Replacements in a nanobody against a RelE/ParE family toxin

A helix-borne phenylalanine, touched by all three binding loops of the starting nanobody, distinguished this site on a bacterial RelE/ParE family toxin from a type II toxin-antitoxin system. All structures and binding effects here came from computation, not experiment.

Target: MNFGVRTTPEADAQVRAIDGWWRQHRTAAPALFFDELEAAFSLISHAPDLGHSYRRSPIAGTRRVLLPRTRYHVYYVPLDGVVVVLAVWYAKRGNGPPLRLL

Starting nanobody: EVQLVESGGGLVQPGGSLRLSCAASGFNSEDLFVIGWVRRAPGKGEELVARILLHFGLTSYADSVKGRFTISADISKNTAYLQMNSLRVEDTAVYYCAKKDLSDPFGRGGIIYWGQGTLVTVSS

Structure prediction before any mutation:
Amino acid sequence: MNFGVRTTPEADAQVRAIDGWWRQHRTAAPALFFDELEAAFSLISHAPDLGHSYRRSPIAGTRRVLLPRTRYHVYYVPLDGVVVVLAVWYAKRGNGPPLRLL
Amino acid sequence: EVQLVESGGGLVQPGGSLRLSCAASGFNSEDLFVIGWVRRAPGKGEELVARILLHFGLTSYADSVKGRFTISADISKNTAYLQMNSLRVEDTAVYYCAKKDLSDPFGRGGIIYWGQGTLVTVSS
């Protein structure tokens, strides 16, 4: 089964900020975040159940996957044939991301 | 059916500029996707020159073109552009537009669709 992938405005802003930071501070591998994000979006489109349940979300059914080298989580929820990406958040950041649906 | 149409190639002197266009059609414009440019020079393999992850505007470039080439997109026209400045003889190649749908069920990271290519010749 294949899900269309959508993002919230908050997730969009986070992605752009992380990419900018990554290029500035990880110049040995400036495309790594881009590459891992692309792979994660493909994964959650094809196999949305592979992510781990994230119970602290106010949104039922929230899951997350880890970007293995950059160590960001992609938070998402499957809804009606679409996957909505809620946040992209550094895994070692103490508090989880604020999560809300459009 | 996905179709990609490149344009903007031609003959230019070293130091000159060209702008390539890639008009994409036959897909759901609301889906996230990657558009990129790949070039093939005579006697050389393929080189991924630039990519844009559409809707985010995230870009990635080969080291050989950083600072000289800029990829951009107009989402309302489903068109990506490659602005090529400070062209060098070694930039001479056929440039292909490629599109990869992130939500496509047919492969690991989606199916890659290719255009017909547009020739860029950089010569005195």

With each chain numbered sequentially, that residue was target Phe41, lying near Phe34 and Glu38. On a nearby strand, target Arg6 formed salt bridges with binder Glu30 and Asp31. Each step modified the best design so far, the parent.

The first step, L53M, replaced a CDR2 leucine resting on target Phe34. The variant was expected to be a much stronger binder and became the parent. Methionine also reached target Glu38 and Phe41, probably because its flexible, unbranched chain could extend along the helix. Nearby, binder His55 gained hydrogen bonds to target Thr7 and Asp12.

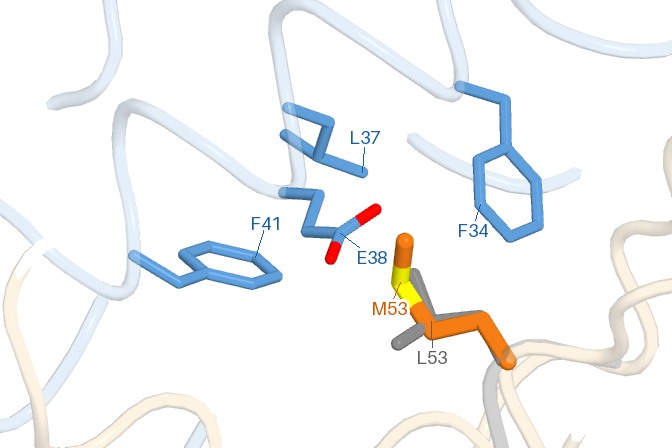
L53M, with the old side chain gray, the new one orange, and target Phe34, Leu37, Glu38 and Phe41 blue. Each close-up shows one of several predicted models, with close polar atoms joined by dashes; a bond that most other predictions lack is treated as absent in the text.

Next door, I52V shortened a residue that only grazed target Phe34. The prediction was a weaker binder. Valine grazed the same ring, but binder Met53 lost target Phe41, suggesting an indirect effect on the loop.

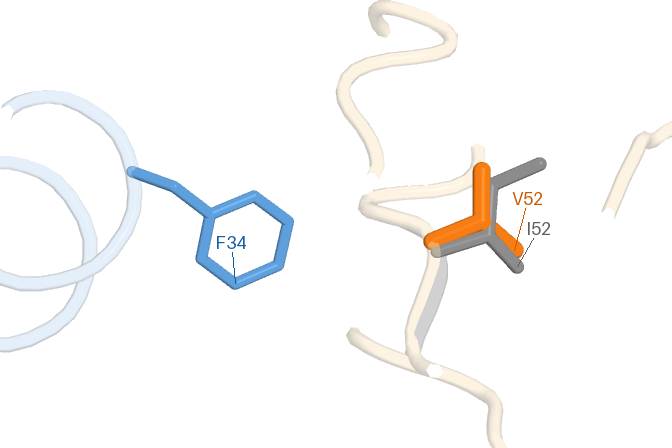
I52V beside target Phe34.

In CDR1, L32D replaced a leucine lying against target Val5 and Phe41. This design was expected to bind more weakly. Aspartate found no lasting contact, and binder Met53 again lost Phe41. A carboxylate presumably suited this nonpolar patch poorly.

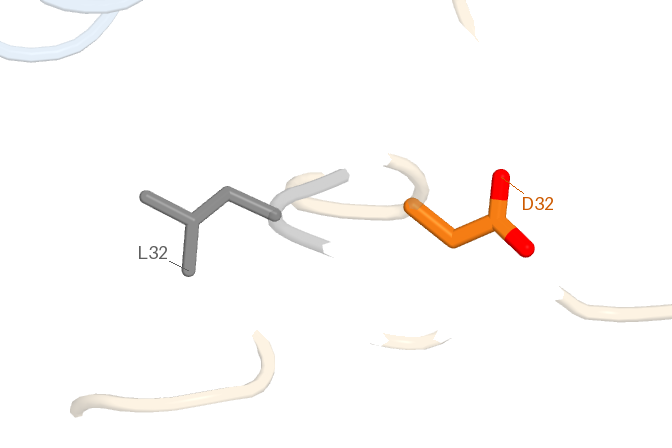
L32D, with the parent overlaid on the new pose.

I52N and L102F came together, changing the isoleucine near target Phe34 and a CDR3 leucine on target Glu38 and Phe41. Expected to be a stronger binder, this variant was carried forward. Phe102 kept those contacts, added target Val5 and Ser42, and formed a main-chain hydrogen bond with Val5, while Asn52 remained peripheral. The ring's broader coverage was a plausible cause, though neither replacement was tested alone.

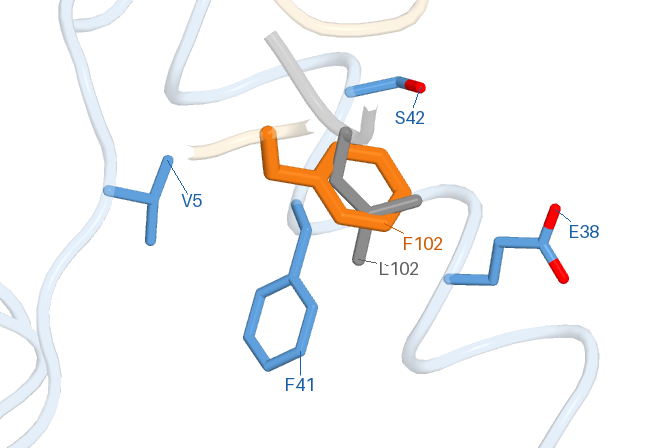
L102F among target Val5, Glu38, Phe41 and Ser42.

The fifth step combined L32D, T59I, F102R and G107D. Binder Leu32 and Phe102 had shared target Val5 and Phe41, Thr59 had a backbone hydrogen bond to target Arg23, and Gly107 brushed target Asn2. A much weaker binder was expected. No reliable arrangement of the complex emerged, so blaming the charges introduced over the nonpolar patch remained conjecture.

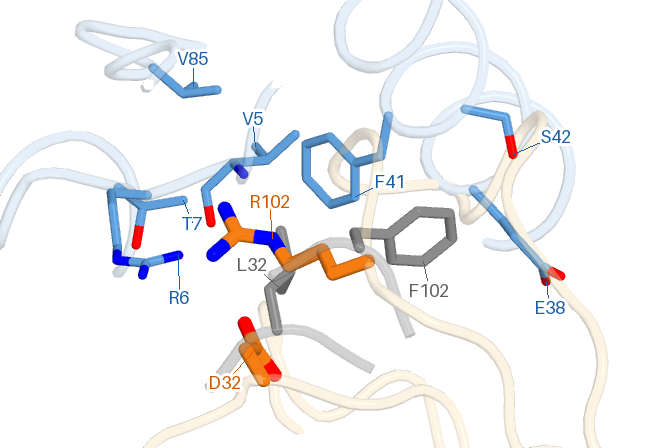
F102R and L32D overlaid on the parent's pose, near target Val5, Arg6, Glu38 and Phe41.

F56N removed a CDR2 ring that contacted target Thr7, Asp12, Val15 and Phe41. The result was expected to be a weaker binder. Asparagine retained only Asp12 and Val15, and binder His55 lost its bonds to Thr7 and Asp12. The ring probably both filled this hollow and steadied its neighbour.

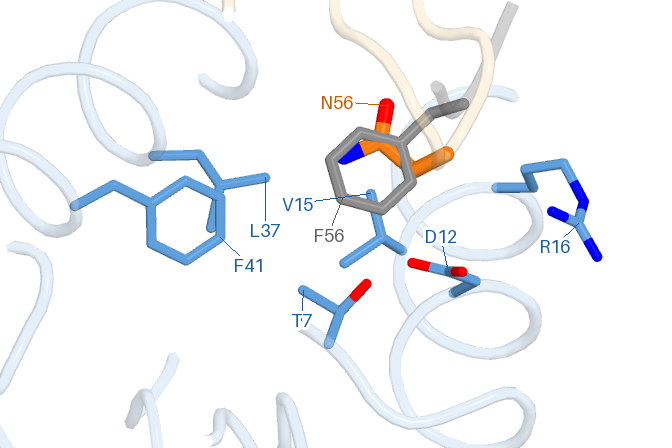
F56N with target Thr7, Asp12, Val15 and Phe41.

L32E and S103T altered the leucine on target Val5 and Phe41 and a serine with a backbone hydrogen bond to target Arg6. Together they were expected to give a much weaker binder. Glu32 kept Phe41 and bonded to Val5's main chain but stopped packing against it. Thr103 made only glancing contacts, and binder His55 let go of target Thr7 and Asp12. An acid at position 32 was again suspect, though threonine may have contributed.

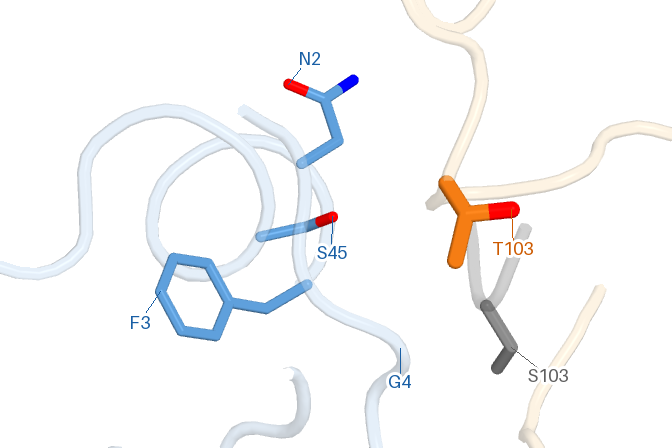
S103T near target Asn2, Phe3, Gly4 and Ser45, with the parent overlaid on the new pose.

Then came N52Y, F102L, S103D and G107D. Binder Asn52 and Gly107 had been marginal, Ser103 bonded to target Arg6, and Phe102 spanned the target's strand and helix. Predicted binding was far weaker. Leu102 held only target Ser42, neither aspartate found a steady partner, and Tyr52 stayed marginal. Lost coverage of target Phe41, by binder Met53 as well, likely contributed.

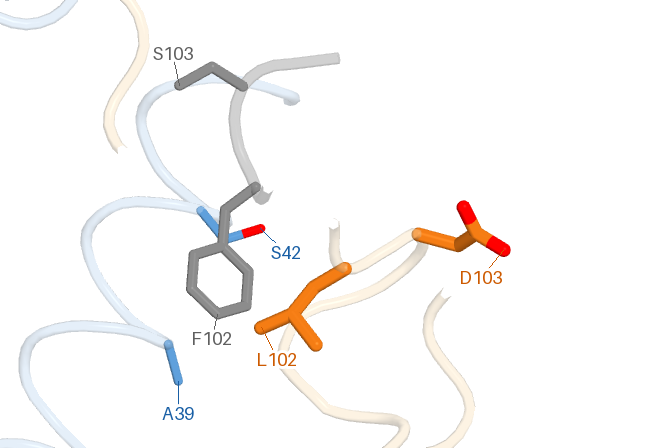
F102L and S103D with target Ala39 and Ser42, the parent overlaid on the new pose.

F56S and G109S replaced the ring beside target Val15 and Phe41 and a glycine skimming target Ser45 and His46. This variant was expected to be a much weaker binder. It could not be placed with confidence, although an emptied hollow would fit the earlier F56N result.

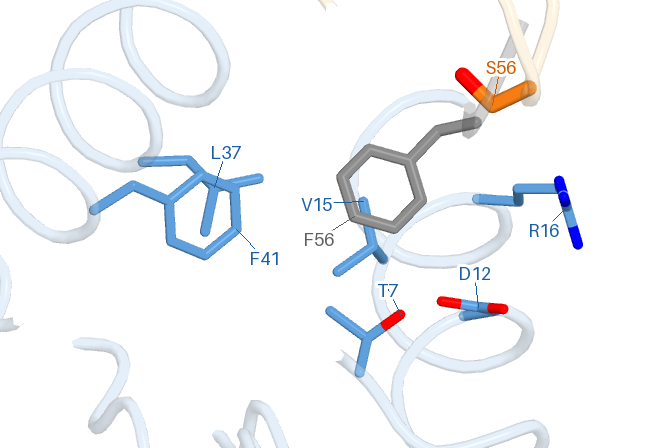
F56S overlaid on the parent's pose, near target Thr7, Asp12, Val15 and Phe41.

The tenth step made L32V, S103R, D104S and F106G. Binder Leu32 lay on target Val5 and Phe41, Ser103 bonded to target Arg6, Asp104 brushed target Phe3 and Gly4, and Phe106 had no stable partner. The combination was expected to be a stronger binder and became the parent. Val32 preserved the packing and added a main-chain bond to Val5. Arg103 lay against target Gly4 and bonded to the backbone of target Gly81, despite the like charge of Arg6 nearby. Ser104 and Gly106 both bonded to target Asn2. A closer fit to the target's N-terminus seemed likely, but no single replacement could take the credit.

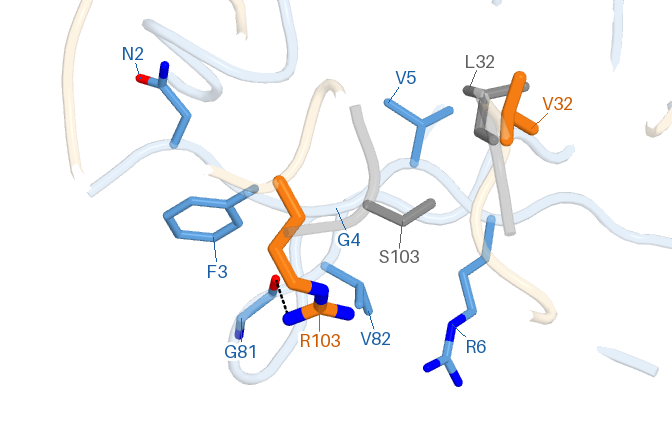
S103R and L32V near target Gly4, Val5, Arg6 and Gly81, with the parent overlaid on the new pose.

D31R and F102Y changed an aspartate paired with target Arg6 and the ring covering target Val5, Glu38, Phe41 and Ser42. The expectation was a much weaker binder. Tyrosine kept the ring's contacts, whereas Arg31 lost the salt bridge and binder Arg103 lost target Gly81, pointing to repulsion around Arg6.

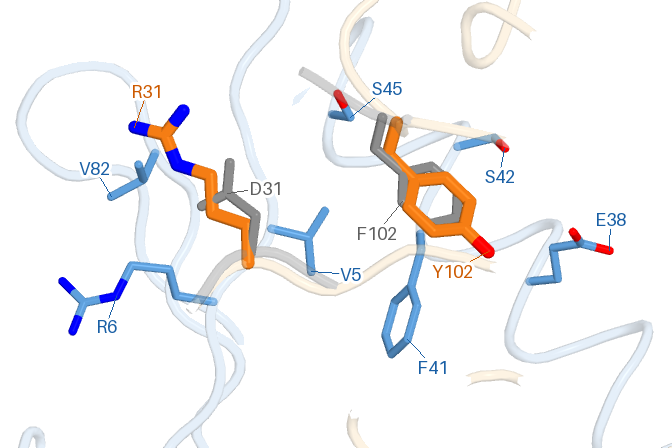
F102Y and D31R with target Val5, Arg6, Glu38 and Phe41.

V34N replaced a CDR1 valine that leaned on target Glu38. Binding was expected to be much weaker. Asparagine gained a hydrogen bond to Glu38, but binder Phe102 lost its packing on target Val5, and Ser104 its bonds to target Asn2. The new bond apparently could not pay for desolvating an amide and disturbing CDR3.

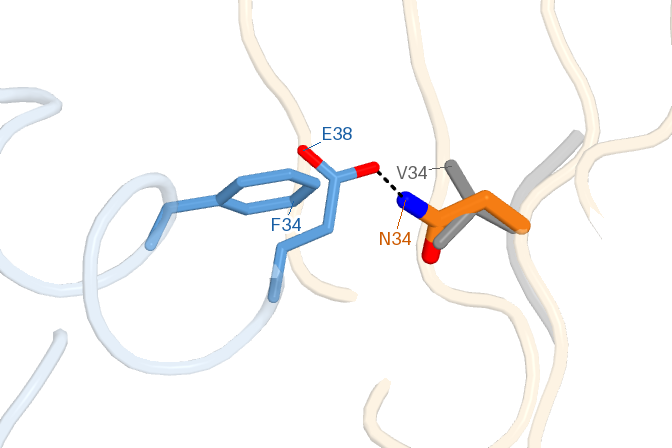
V34N beside target Phe34 and Glu38.

F102Y was then made alone, adding a hydroxyl to the ring over target Glu38 and Phe41. It was expected to be a comparable binder, and the parent stayed. Tyrosine added a hydrogen bond to Glu38 while binder Arg51 lost its salt bridge there, perhaps an even trade. This implicated D31R in the earlier pair's decline.

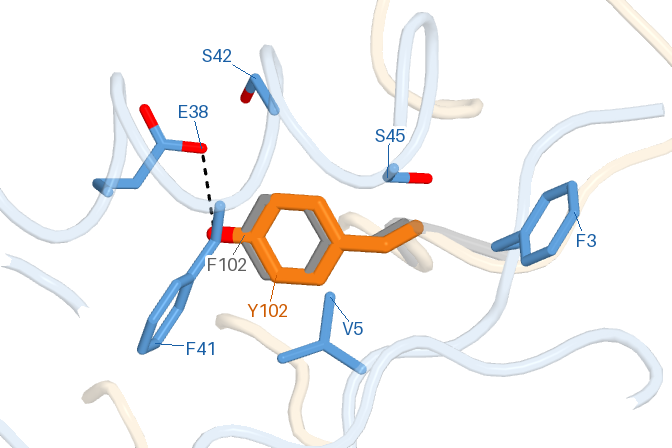
F102Y among target Val5, Glu38, Phe41 and Ser42.

F56R put arginine where the ring had met target Thr7, Asp12, Val15 and Phe41. A much weaker binder was predicted. Arginine bonded to Thr7 and formed a salt bridge with Asp12, but abandoned Val15 and Phe41, and binder His55 lost its Thr7 and Asp12 bonds. Polar contacts seemed a poor substitute for hydrophobic packing here.

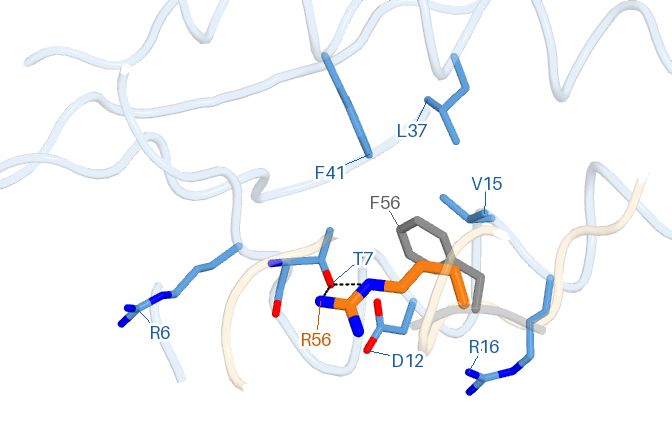
F56R with target Thr7, Asp12, Val15 and Phe41.

R103S reverted the arginine touching target Gly4 and Gly81. The revertant was expected to be a weaker binder. Serine merely skimmed the surface, and binder Ser104 and Gly106 lost their bonds to target Asn2, suggesting that arginine anchored this stretch of loop.

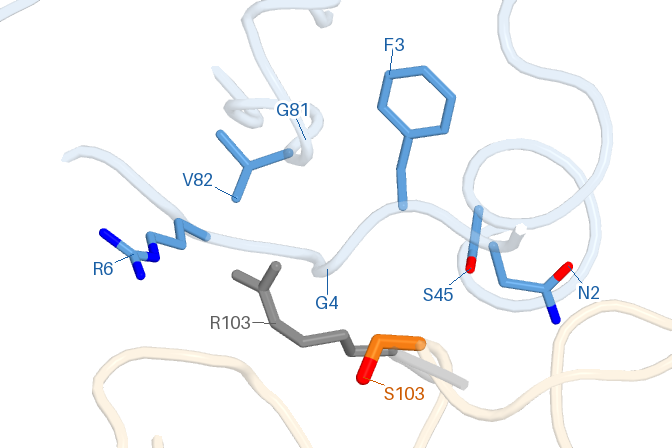
R103S near target Asn2, Gly4, Arg6 and Gly81.

G109E replaced a glycine with a backbone hydrogen bond to target Ser42. Expected binding was essentially unchanged, and the parent was retained. Glutamate only brushed Ser42, and binder Gly106 lost its bond to target Asn2, so those two bonds probably mattered little.

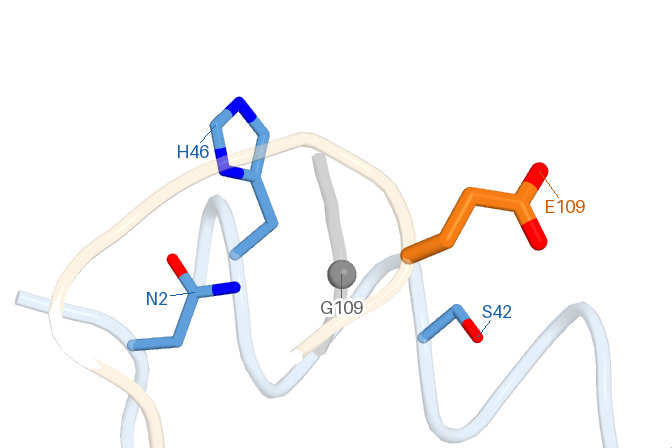
G109E near target Asn2, Ser42 and His46.

H55G and F56L changed the histidine bonded to target Thr7 and Asp12 and the adjacent ring reaching target Val15 and Phe41. The pair was expected to make a weaker binder. Both positions kept backbone bonds to target Arg16, and leucine still reached Phe41, but Val15 and the histidine's side-chain bonds were lost. Either loss could have been responsible.

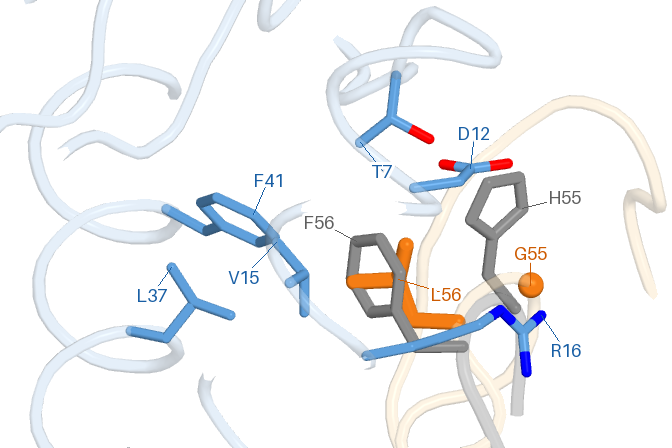
F56L and H55G with target Thr7, Asp12, Val15, Arg16 and Phe41.

M53V and G107Q replaced the methionine spanning target Phe34, Leu37, Glu38 and Phe41 and a glycine with backbone bonds to target Asn2 and His46. This design was expected to be a much weaker binder. Valine reached only Phe34, glutamine had no steady partner, and binder Ser104 and Gly106 released Asn2. Both shorter reach in CDR2 and reduced backbone freedom in CDR3 were plausible causes.

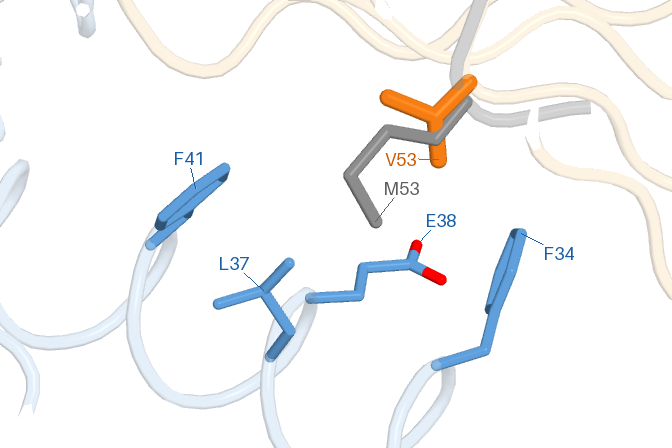
M53V with target Phe34, Leu37, Glu38 and Phe41.

The best design came from the tenth step and carried L32V, I52N, L53M, L102F, S103R, D104S and F106G. Its interface was confidently modelled, and it was expected to be a much stronger binder than the starting nanobody.

Final nanobody: EVQLVESGGGLVQPGGSLRLSCAASGFNSEDVFVIGWVRRAPGKGEELVARNMLHFGLTSYADSVKGRFTISADISKNTAYLQMNSLRVEDTAVYYCAKKDFRSPGGRGGIIYWGQGTLVTVSS

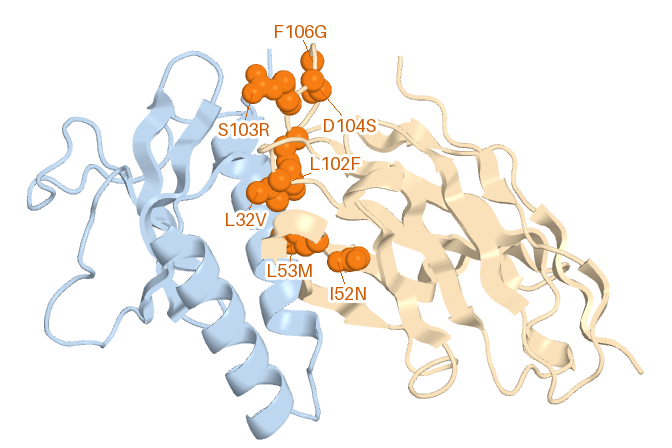
The final complex, with the target pale blue, the binder pale orange and side chains differing from the start as orange spheres.

The predictions favored a hydrophobic collar around target Phe41: a long, flexible methionine at binder position 53, phenylalanine at 56, phenylalanine or tyrosine at 102, and valine or leucine at 32, with valine at 34 against target Glu38. Around this core they favored complementary polar groups, with binder Asp31 facing target Arg6 and binder His55 facing target Thr7 and Asp12. In CDR3, they preferred Arg103 followed by small residues at 104, 106 and 107, whose backbones could approach target Asn2. Designs with an acid at binder position 32, arginine at 31, or polar replacements at 34 and 56 fared worse, even when they gained a hydrogen bond or salt bridge.